The target is a sulfurtransferase TusA family protein from bacteria.

Target sequence, numbered sequentially: MDETPKQLDCRGMRCPRPIIELAKAARKEAPGTVLEVLADDLAFESDVQAWCETTRATLLELKPLDGGGWRARIRLAG

Starting binder, a nanobody, also numbered sequentially rather than by an antibody scheme: QVQLQESGGGLVQAGGSLRLSCAASGSPDYRVDVGWYRQAPGKQRELVAHSPEDQPNKYADSVKGRFTISRDNAKNTVYLQMNSLKPEDTAVYYCNAWVFGRRLLVDEYWGQGTQVTVSS

Computed backbone of the complex, before any changes:
Amino acid sequence: MDETPKQLDCRGMRCPRPIIELAKAARKEAPGTVLEVLADDLAFESDVQAWCETTRATLLELKPLDGGGWRARIRLAG
Amino acid sequence: QVQLQESGGGLVQAGGSLRLSCAASGSPDYRVDVGWYRQAPGKQRELVAHSPEDQPNKYADSVKGRFTISRDNAKNTVYLQMNSLKPEDTAVYYCNAWVFGRRLLVDEYWGQGTQVTVSS
């Protein structure tokens, strides 16, 4: 069905905006959907992990990007 | 938990003005995005005005130049100034807020709505 993860490009945003955008996007999607988030705010590495714990989403990947920042792939709670 | 209460709606002649208020109560942590939506009978709810904390305000094309969203954070209140009202502005107007809370939770809240009726 979904051939690629939906991508949220939050680079250039500061805490807490990347988490706000992630949460808003998650509300639009069915459980089990995978979202991909790009962000370069210094707090994002820890914030996205905590968000997944709080919402019971699965953090599938958290990979540093060339040039700084992170790519997170998240399976939303089902 | 946050509660939103709209006020200021009513009946007004075309060409007139109204100012809607949306007061927030409860123990809100931080209202990051606020906005106004409206729903006319038989239509889908539509965005009227949106005020992100860290971005410029945005307006529906049908209200640009006539409506202005503003905030008074000291009073936890959001306003919608509506000028040059037209009969097609008749709708129930809803206040909306997104709140960033503890443990990185983000929640959306809606008011119960206030009726605006513009007579020709």

The structures and the binding outcomes described here are all computed from models, and no experiment has yet tested them.

The first candidate combined two mutations in CDR3 of the starting design: tryptophan 98 to glutamate and leucine 104 to histidine. Trp98 had lain against the target's Lys24 and Arg27, while Leu104 had sat among Asp47, Ala50 and Trp51. After these mutations, the binder was predicted to bind more loosely, and the starting design remained the current lead. Glu98 formed salt bridges with Lys24 and Arg27, and His104 touched Ile19 and Trp51, with a backbone hydrogen bond to Trp51. Arg103, however, lost its backbone hydrogen bond to Thr54. The new charge pairs apparently did not make up for the nonpolar contact given up, though the pair cannot be separated.

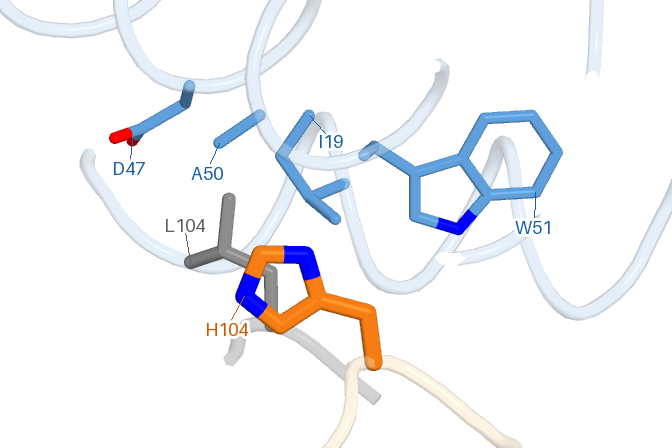
Leucine 104 to histidine, with the old side chain in gray, the new one in orange and the target's Ile19, Asp47, Ala50 and Trp51 in blue. In every panel, a dashed line is a polar contact in that particular model; only those that persist from model to model count as bonds in the text.

The next candidate carried a single mutation, leucine 104 to methionine, at the same CDR3 position facing Asp47, Ala50 and Trp51. The predicted affinity class was improved, and Met104 entered the current lead. The new side chain kept all three contacts and added Ile19. A likely reason is that methionine, longer and more flexible than leucine, covered more of this largely nonpolar patch.

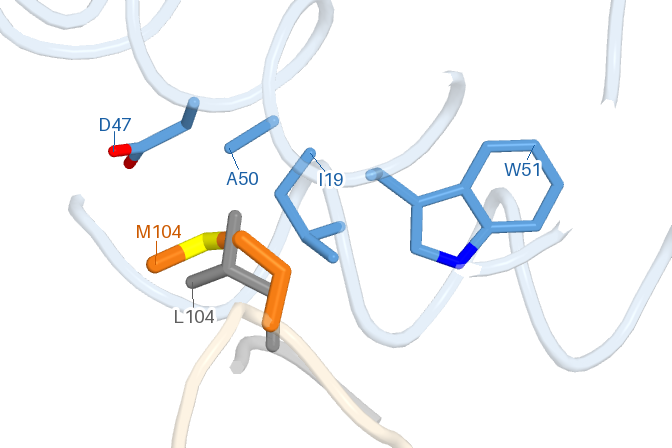
Leucine 104 to methionine beside the target's Ile19, Asp47, Ala50 and Trp51.

Two neighboring CDR3 residues then changed together: arginine 103 to serine and methionine 104 to asparagine. Arg103 had made a backbone hydrogen bond to Thr54, and Met104 had rested on Ile19, Asp47, Ala50 and Trp51. Our model suggested that this pair strongly hindered recognition of the target, so the current lead stood. Ser103 kept the backbone hydrogen bond. Asn104 made hydrogen bonds to both the side chain and the backbone of Asp47 but lost its contacts with Ile19, Ala50 and Trp51. Polar bonding was probably a poor substitute for that nonpolar contact, although losing the arginine side chain may also have contributed.

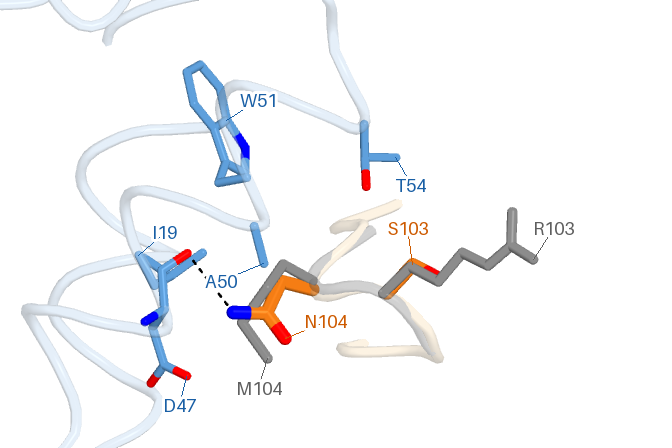
Methionine 104 to asparagine and arginine 103 to serine, with the target's Ile19, Asp47, Ala50, Trp51 and Thr54.

In CDR1, the next mutation was tyrosine 30 to serine. Tyr30 had only grazed Pro16, in a loop of the target. After this mutation, the binder was predicted to bind about as before, and the current lead kept its tyrosine. Ser30 made no lasting contact, and Val106 lost its hold on Ile20. The tyrosine had probably offered little contact to lose.

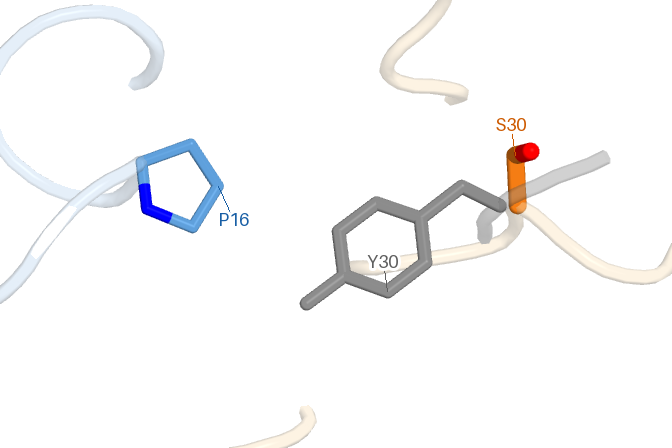
Tyrosine 30 to serine near the target's Pro16.

Two CDR3 mutations came next: tryptophan 98 to tyrosine and glutamate 108 to threonine. Trp98 had covered Lys24 and Arg27, and Glu108 had lightly met Arg27. The predicted affinity class was severely compromised, and neither mutation was kept. Tyr98 still lay against Lys24 but no longer reached Arg27, which Thr108 now touched instead. The smaller aromatic ring probably covered less of the two basic side chains, while the second mutation removed a negative charge near Arg27. Their shares cannot be told apart.

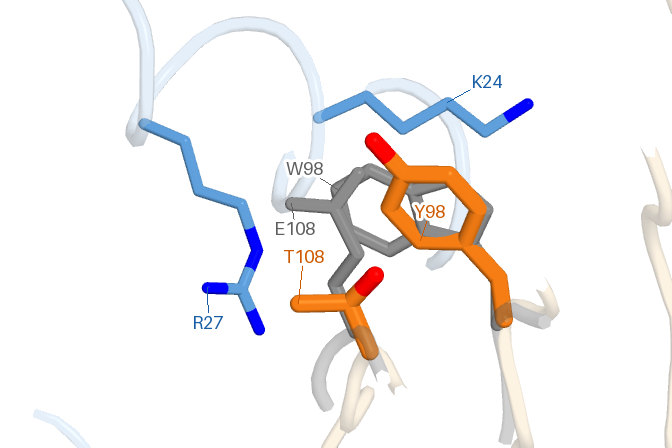
Tryptophan 98 to tyrosine and glutamate 108 to threonine, with the target's Lys24 and Arg27.

The following candidate paired aspartate 33 to threonine, in CDR1, with leucine 105 to tyrosine, in CDR3. Asp33 had formed salt bridges with Arg17 and Lys24, despite lying close to the like-charged Glu21, and Leu105 had rested on Thr54. Our model suggested that the pair strongly hindered recognition of the target, and the current lead stayed in place. The variant's placement was too uncertain for its new contacts to be read. Threonine has no charge with which to replace those salt bridges, a plausible but unproven cause.

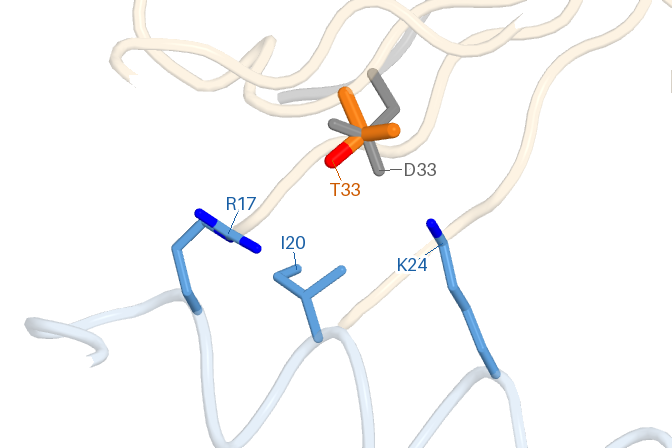
Aspartate 33 to threonine, with the target's Arg17, Ile20 and Lys24.

Position 30 in CDR1 was changed again, this time from tyrosine 30 to valine. The tyrosine's only contact was still its slight one with Pro16. After this mutation, the binder was predicted to bind about as before, and the lead was unchanged. Val30 found no steady partner on the target. As with serine, so little contact was at stake that its loss probably mattered little.

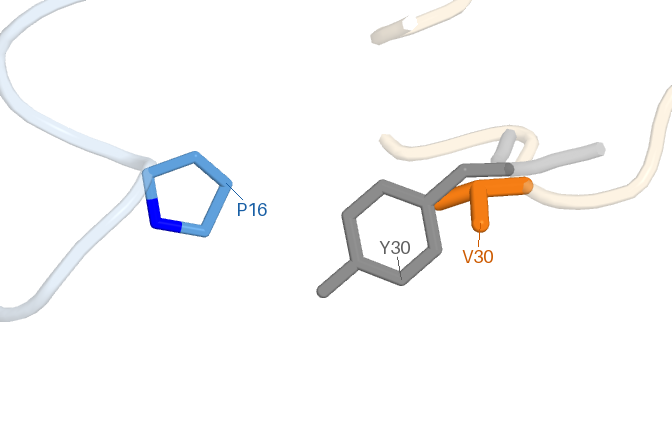
Tyrosine 30 to valine near the target's Pro16.

The next candidate joined glutamate 53 to aspartate, in CDR2, with methionine 104 to glycine, in CDR3. Glu53 had been at the margin of Arg17, while Met104 filled the patch formed by Ile19, Asp47, Ala50 and Trp51. The predicted affinity class was compromised, and the current lead remained. Asp53 gained a salt bridge with Arg17, and Val32 moved against Pro16, but Gly104 made only slight contact with Ile19, Ala50 and Trp51. Glycine has no side chain to fill the patch, which the added salt bridge seemingly could not offset.

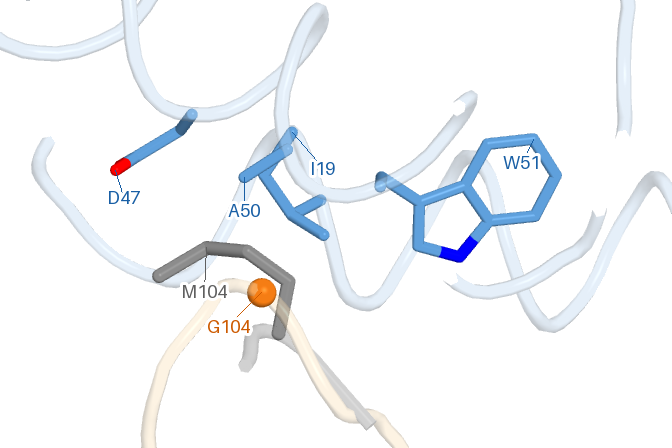
Methionine 104 to glycine beside the target's Ile19, Asp47, Ala50 and Trp51.

CDR3 then received tryptophan 98 to arginine together with arginine 103 to lysine. Trp98 had been in contact with Lys24 and Arg27, and Arg103 had held Thr54 through a backbone hydrogen bond. Our model suggested that these mutations strongly hindered recognition of the target, and both were set aside. No new contacts could be assigned with confidence. Arginine at position 98 would place a positive charge near two others, so repulsion is a reasonable suspicion, with the part played by Lys103 unknown.

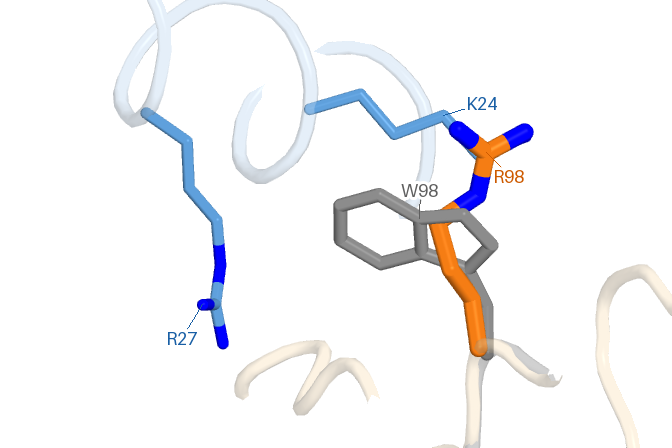
Tryptophan 98 to arginine, with the variant laid onto the earlier design's pose, and the target's Lys24 and Arg27.

A single CDR3 mutation followed, leucine 105 to valine, where the leucine had lain against Thr54. After this mutation, the binder was predicted to bind about as before, and Leu105 stayed in the lead. Val105 made only light contact with Thr54. The shorter nonpolar side chain gave up some contact, but apparently none that binding depended on.

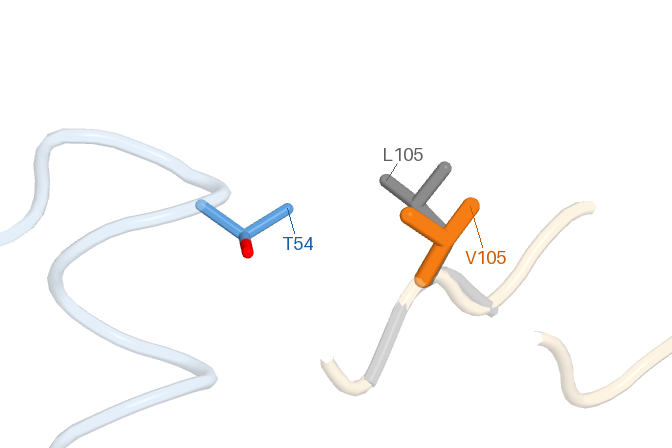
Leucine 105 to valine near the target's Thr54.

Two adjacent CDR1 residues changed next: valine 32 to isoleucine and aspartate 33 to asparagine. Val32 had touched Ile20, and Asp33 had bridged to Arg17 and Lys24 while lying near Glu21. The predicted affinity class was severely compromised, and the current lead was retained. The variant could not be placed reliably, so its contacts remain unknown. Asparagine is close to aspartate in size but lacks its charge, which points to the lost salt bridges, though the change at position 32 may have contributed.

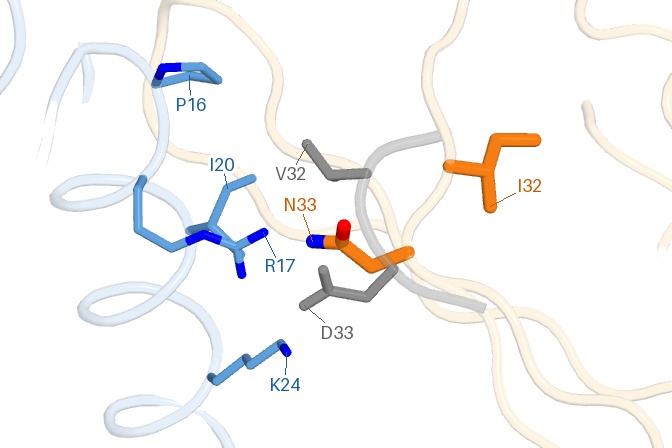
Aspartate 33 to asparagine and valine 32 to isoleucine, with the variant laid onto the earlier design's pose, and the target's Pro16, Arg17, Ile20 and Lys24.

Proline 52 to tyrosine, in CDR2, was then combined with tryptophan 98 to tyrosine, in CDR3. Pro52 had brushed Arg17, and Trp98 had covered Lys24 and Arg27. Our model suggested that the pair hindered recognition of the target, and neither mutation was carried forward. Tyr52 made slight contact with Arg17 and Lys24, Asp33 now rested on Lys24, and Arg103 on Thr54. Tyr98 again kept Lys24 but lost Arg27, consistent with a smaller ring covering less.

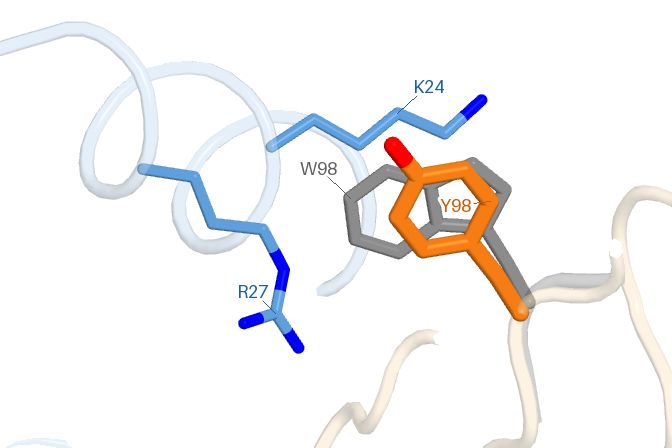
Tryptophan 98 to tyrosine, with the target's Lys24 and Arg27.

Two more CDR3 positions changed together: leucine 105 to lysine and aspartate 107 to serine. Leu105 had sat on Thr54, and Asp107 had formed a salt bridge with Arg27. After these mutations, the binder was predicted to bind tighter, and both entered the current lead. Yet Lys105 met Thr54 only lightly, and Ser107 had just a slight contact with Arg27. The contacts do not explain the gain, nor can it be assigned to either mutation.

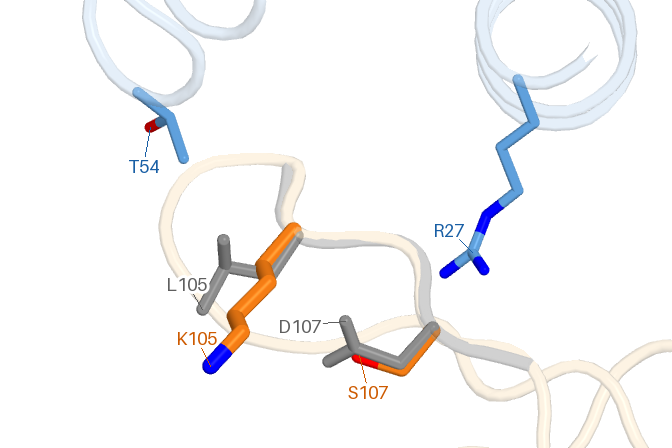
Leucine 105 to lysine and aspartate 107 to serine, with the target's Arg27 and Thr54.

The next candidate carried aspartate 54 to glutamate, in CDR2, and phenylalanine 100 to isoleucine, in CDR3. Asp54 had formed a salt bridge with Arg17, and Phe100 had rested on Pro16, Ile19 and Ile20. The predicted affinity class was unaltered, and the lead stayed as it was. Glu54 lost its steady contact, Ile100 kept all three of its partners, and Lys105 settled against Thr54. A nonpolar side chain seemed enough at position 100, although opposing effects could have canceled out.

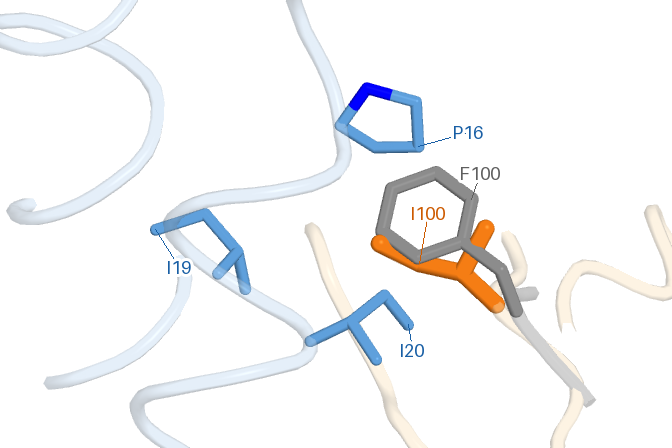
Phenylalanine 100 to isoleucine, with the target's Pro16, Ile19 and Ile20.

Position 30 in CDR1 was revisited with tyrosine 30 to phenylalanine, the original residue again having only a marginal contact with Pro16. Our model suggested that this mutation did not affect recognition of the target, and the tyrosine remained in the lead. Phe30 had no lasting contact. Removing the hydroxyl while keeping the ring mattered as little as the earlier replacements, probably because the position contributed little.

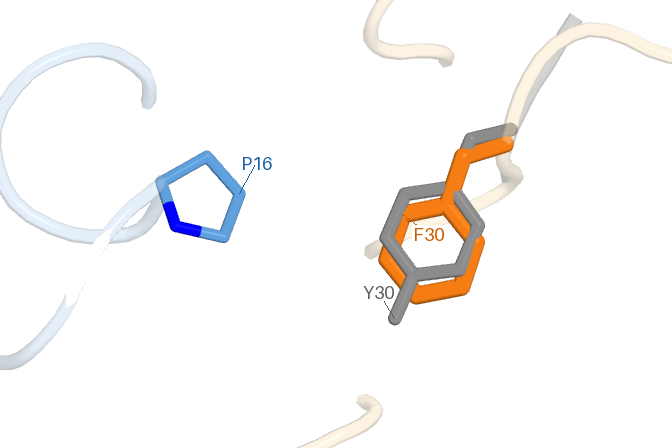
Tyrosine 30 to phenylalanine near the target's Pro16.

Attention returned to CDR3 with methionine 104 to phenylalanine, at the site touching Ile19, Asp47, Ala50 and Trp51. After this mutation, the binder was predicted to bind more loosely, so methionine was retained. Phe104 kept Asp47, Ala50 and Trp51 but lost Ile19. The rigid aromatic ring probably fitted the patch less well than methionine's flexible chain.

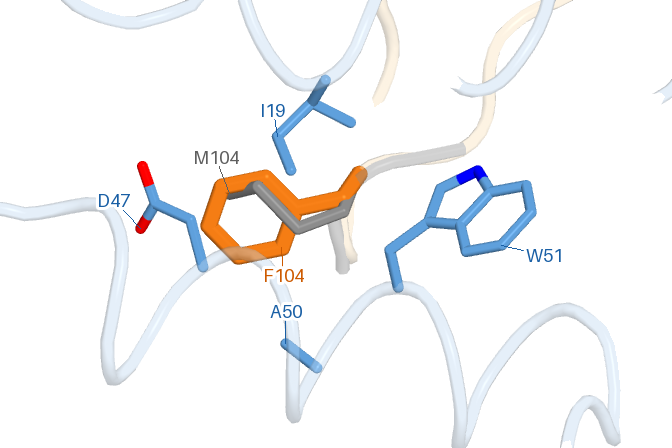
Methionine 104 to phenylalanine beside the target's Ile19, Asp47, Ala50 and Trp51.

Valine 32 to serine, in CDR1, was next paired with glutamate 108 to isoleucine, in CDR3. Val32 had touched Ile20, and Glu108 in the current lead formed a salt bridge with Arg27. The predicted affinity class was severely compromised, and the lead did not change. No dependable contacts could be read for the variant. The pair exchanged a nonpolar side chain for a polar one and a charged side chain for a neutral one; either loss could have done the harm.

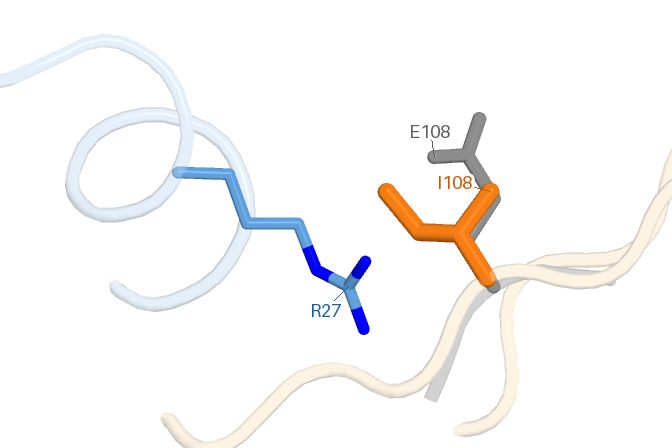
Glutamate 108 to isoleucine, with the variant laid onto the earlier design's pose, and the target's Arg27.

A small CDR3 mutation came next, serine 107 to threonine, where the serine had just reached Arg27. Our model suggested that it did not affect recognition of the target, and Ser107 stayed. Thr107 made no steady contact. Both side chains are small, polar and uncharged, which fits the absence of any clear effect.

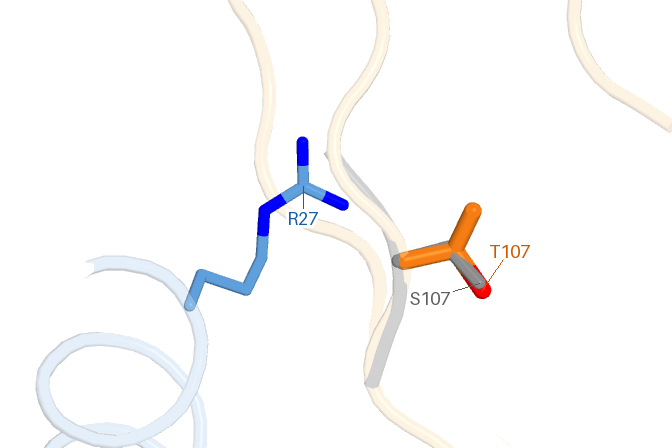
Serine 107 to threonine near the target's Arg27.

The next candidate combined arginine 31 to isoleucine, in CDR1, with phenylalanine 100 to leucine, in CDR3. Arg31 had no steady contact, whereas Phe100 had rested on Pro16, Ile19 and Ile20. After these mutations, the binder was predicted to bind tighter, and both joined the lead. Ile31 still had no steady partner, and Leu100 kept only Pro16, but Tyr30 now lay against Pro16 and Lys105 against Thr54. These shifts may have helped, but the contacts do not settle the cause or show which mutation mattered.

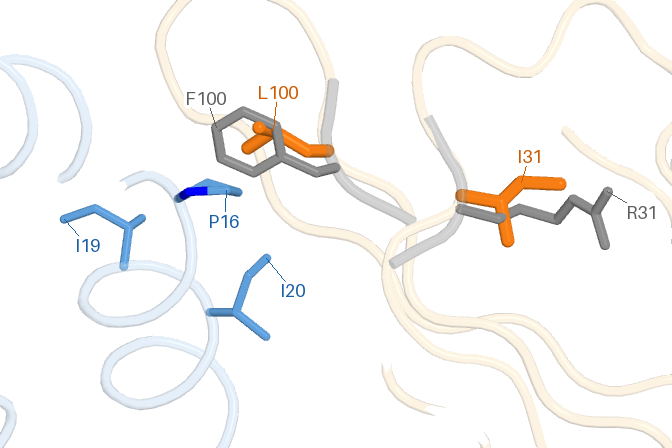
Phenylalanine 100 to leucine and arginine 31 to isoleucine, with the target's Pro16, Ile19 and Ile20.

That lead was the best design overall, and its predicted binding was far better than that of the starting nanobody. It differed by Ile31, Leu100, Met104, Lys105 and Ser107.

Final binder sequence: QVQLQESGGGLVQAGGSLRLSCAASGSPDYIVDVGWYRQAPGKQRELVAHSPEDQPNKYADSVKGRFTISRDNAKNTVYLQMNSLKPEDTAVYYCNAWVLGRRMKVSEYWGQGTQVTVSS

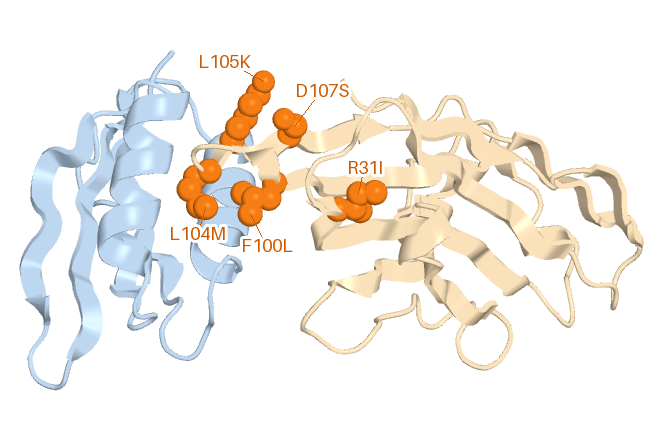
The whole final complex, with the target in pale blue, the binder in pale orange and the side chains that differ from the start as orange spheres.

For this target, the predictions favored a binder that joined a nonpolar CDR3 contact to well-placed negative charge. The clearest evidence came from position 104, facing Ile19, Asp47, Ala50 and Trp51: methionine improved on leucine and phenylalanine was worse, each tested alone. Histidine, asparagine and glycine also fared poorly there, though always alongside another change. A flexible, nonpolar side chain is therefore the best-supported choice.

At position 98, the predictions favored keeping tryptophan over Lys24 and Arg27; glutamate, tyrosine and arginine all appeared in weaker candidates, but never alone. Position 33 seemed to need aspartate's negative charge for Arg17 and Lys24, since both neutral replacements came with large predicted losses, again in pairs. Val32, Arg103 and Glu108 are also best left alone until tested singly. Negative charge near the basic residues was not always needed, however: the pair that removed Asp107 was predicted to improve binding, and the pair that lengthened Asp54 to glutamate lost a salt bridge without a clear penalty.

Other positions were more tolerant. Position 30 accepted serine, valine or phenylalanine with little predicted change, and position 107 accepted serine or threonine. Position 105 accepted valine, and lysine there was part of an improved pair. At position 100, near Pro16, nonpolar side chains served well, with leucine part of another improved pair. Overall, the predictions advise against putting polar or missing side chains at position 104, giving up the tryptophan at 98, or neutralizing Asp33, and against expecting a new salt bridge to repay lost nonpolar contact.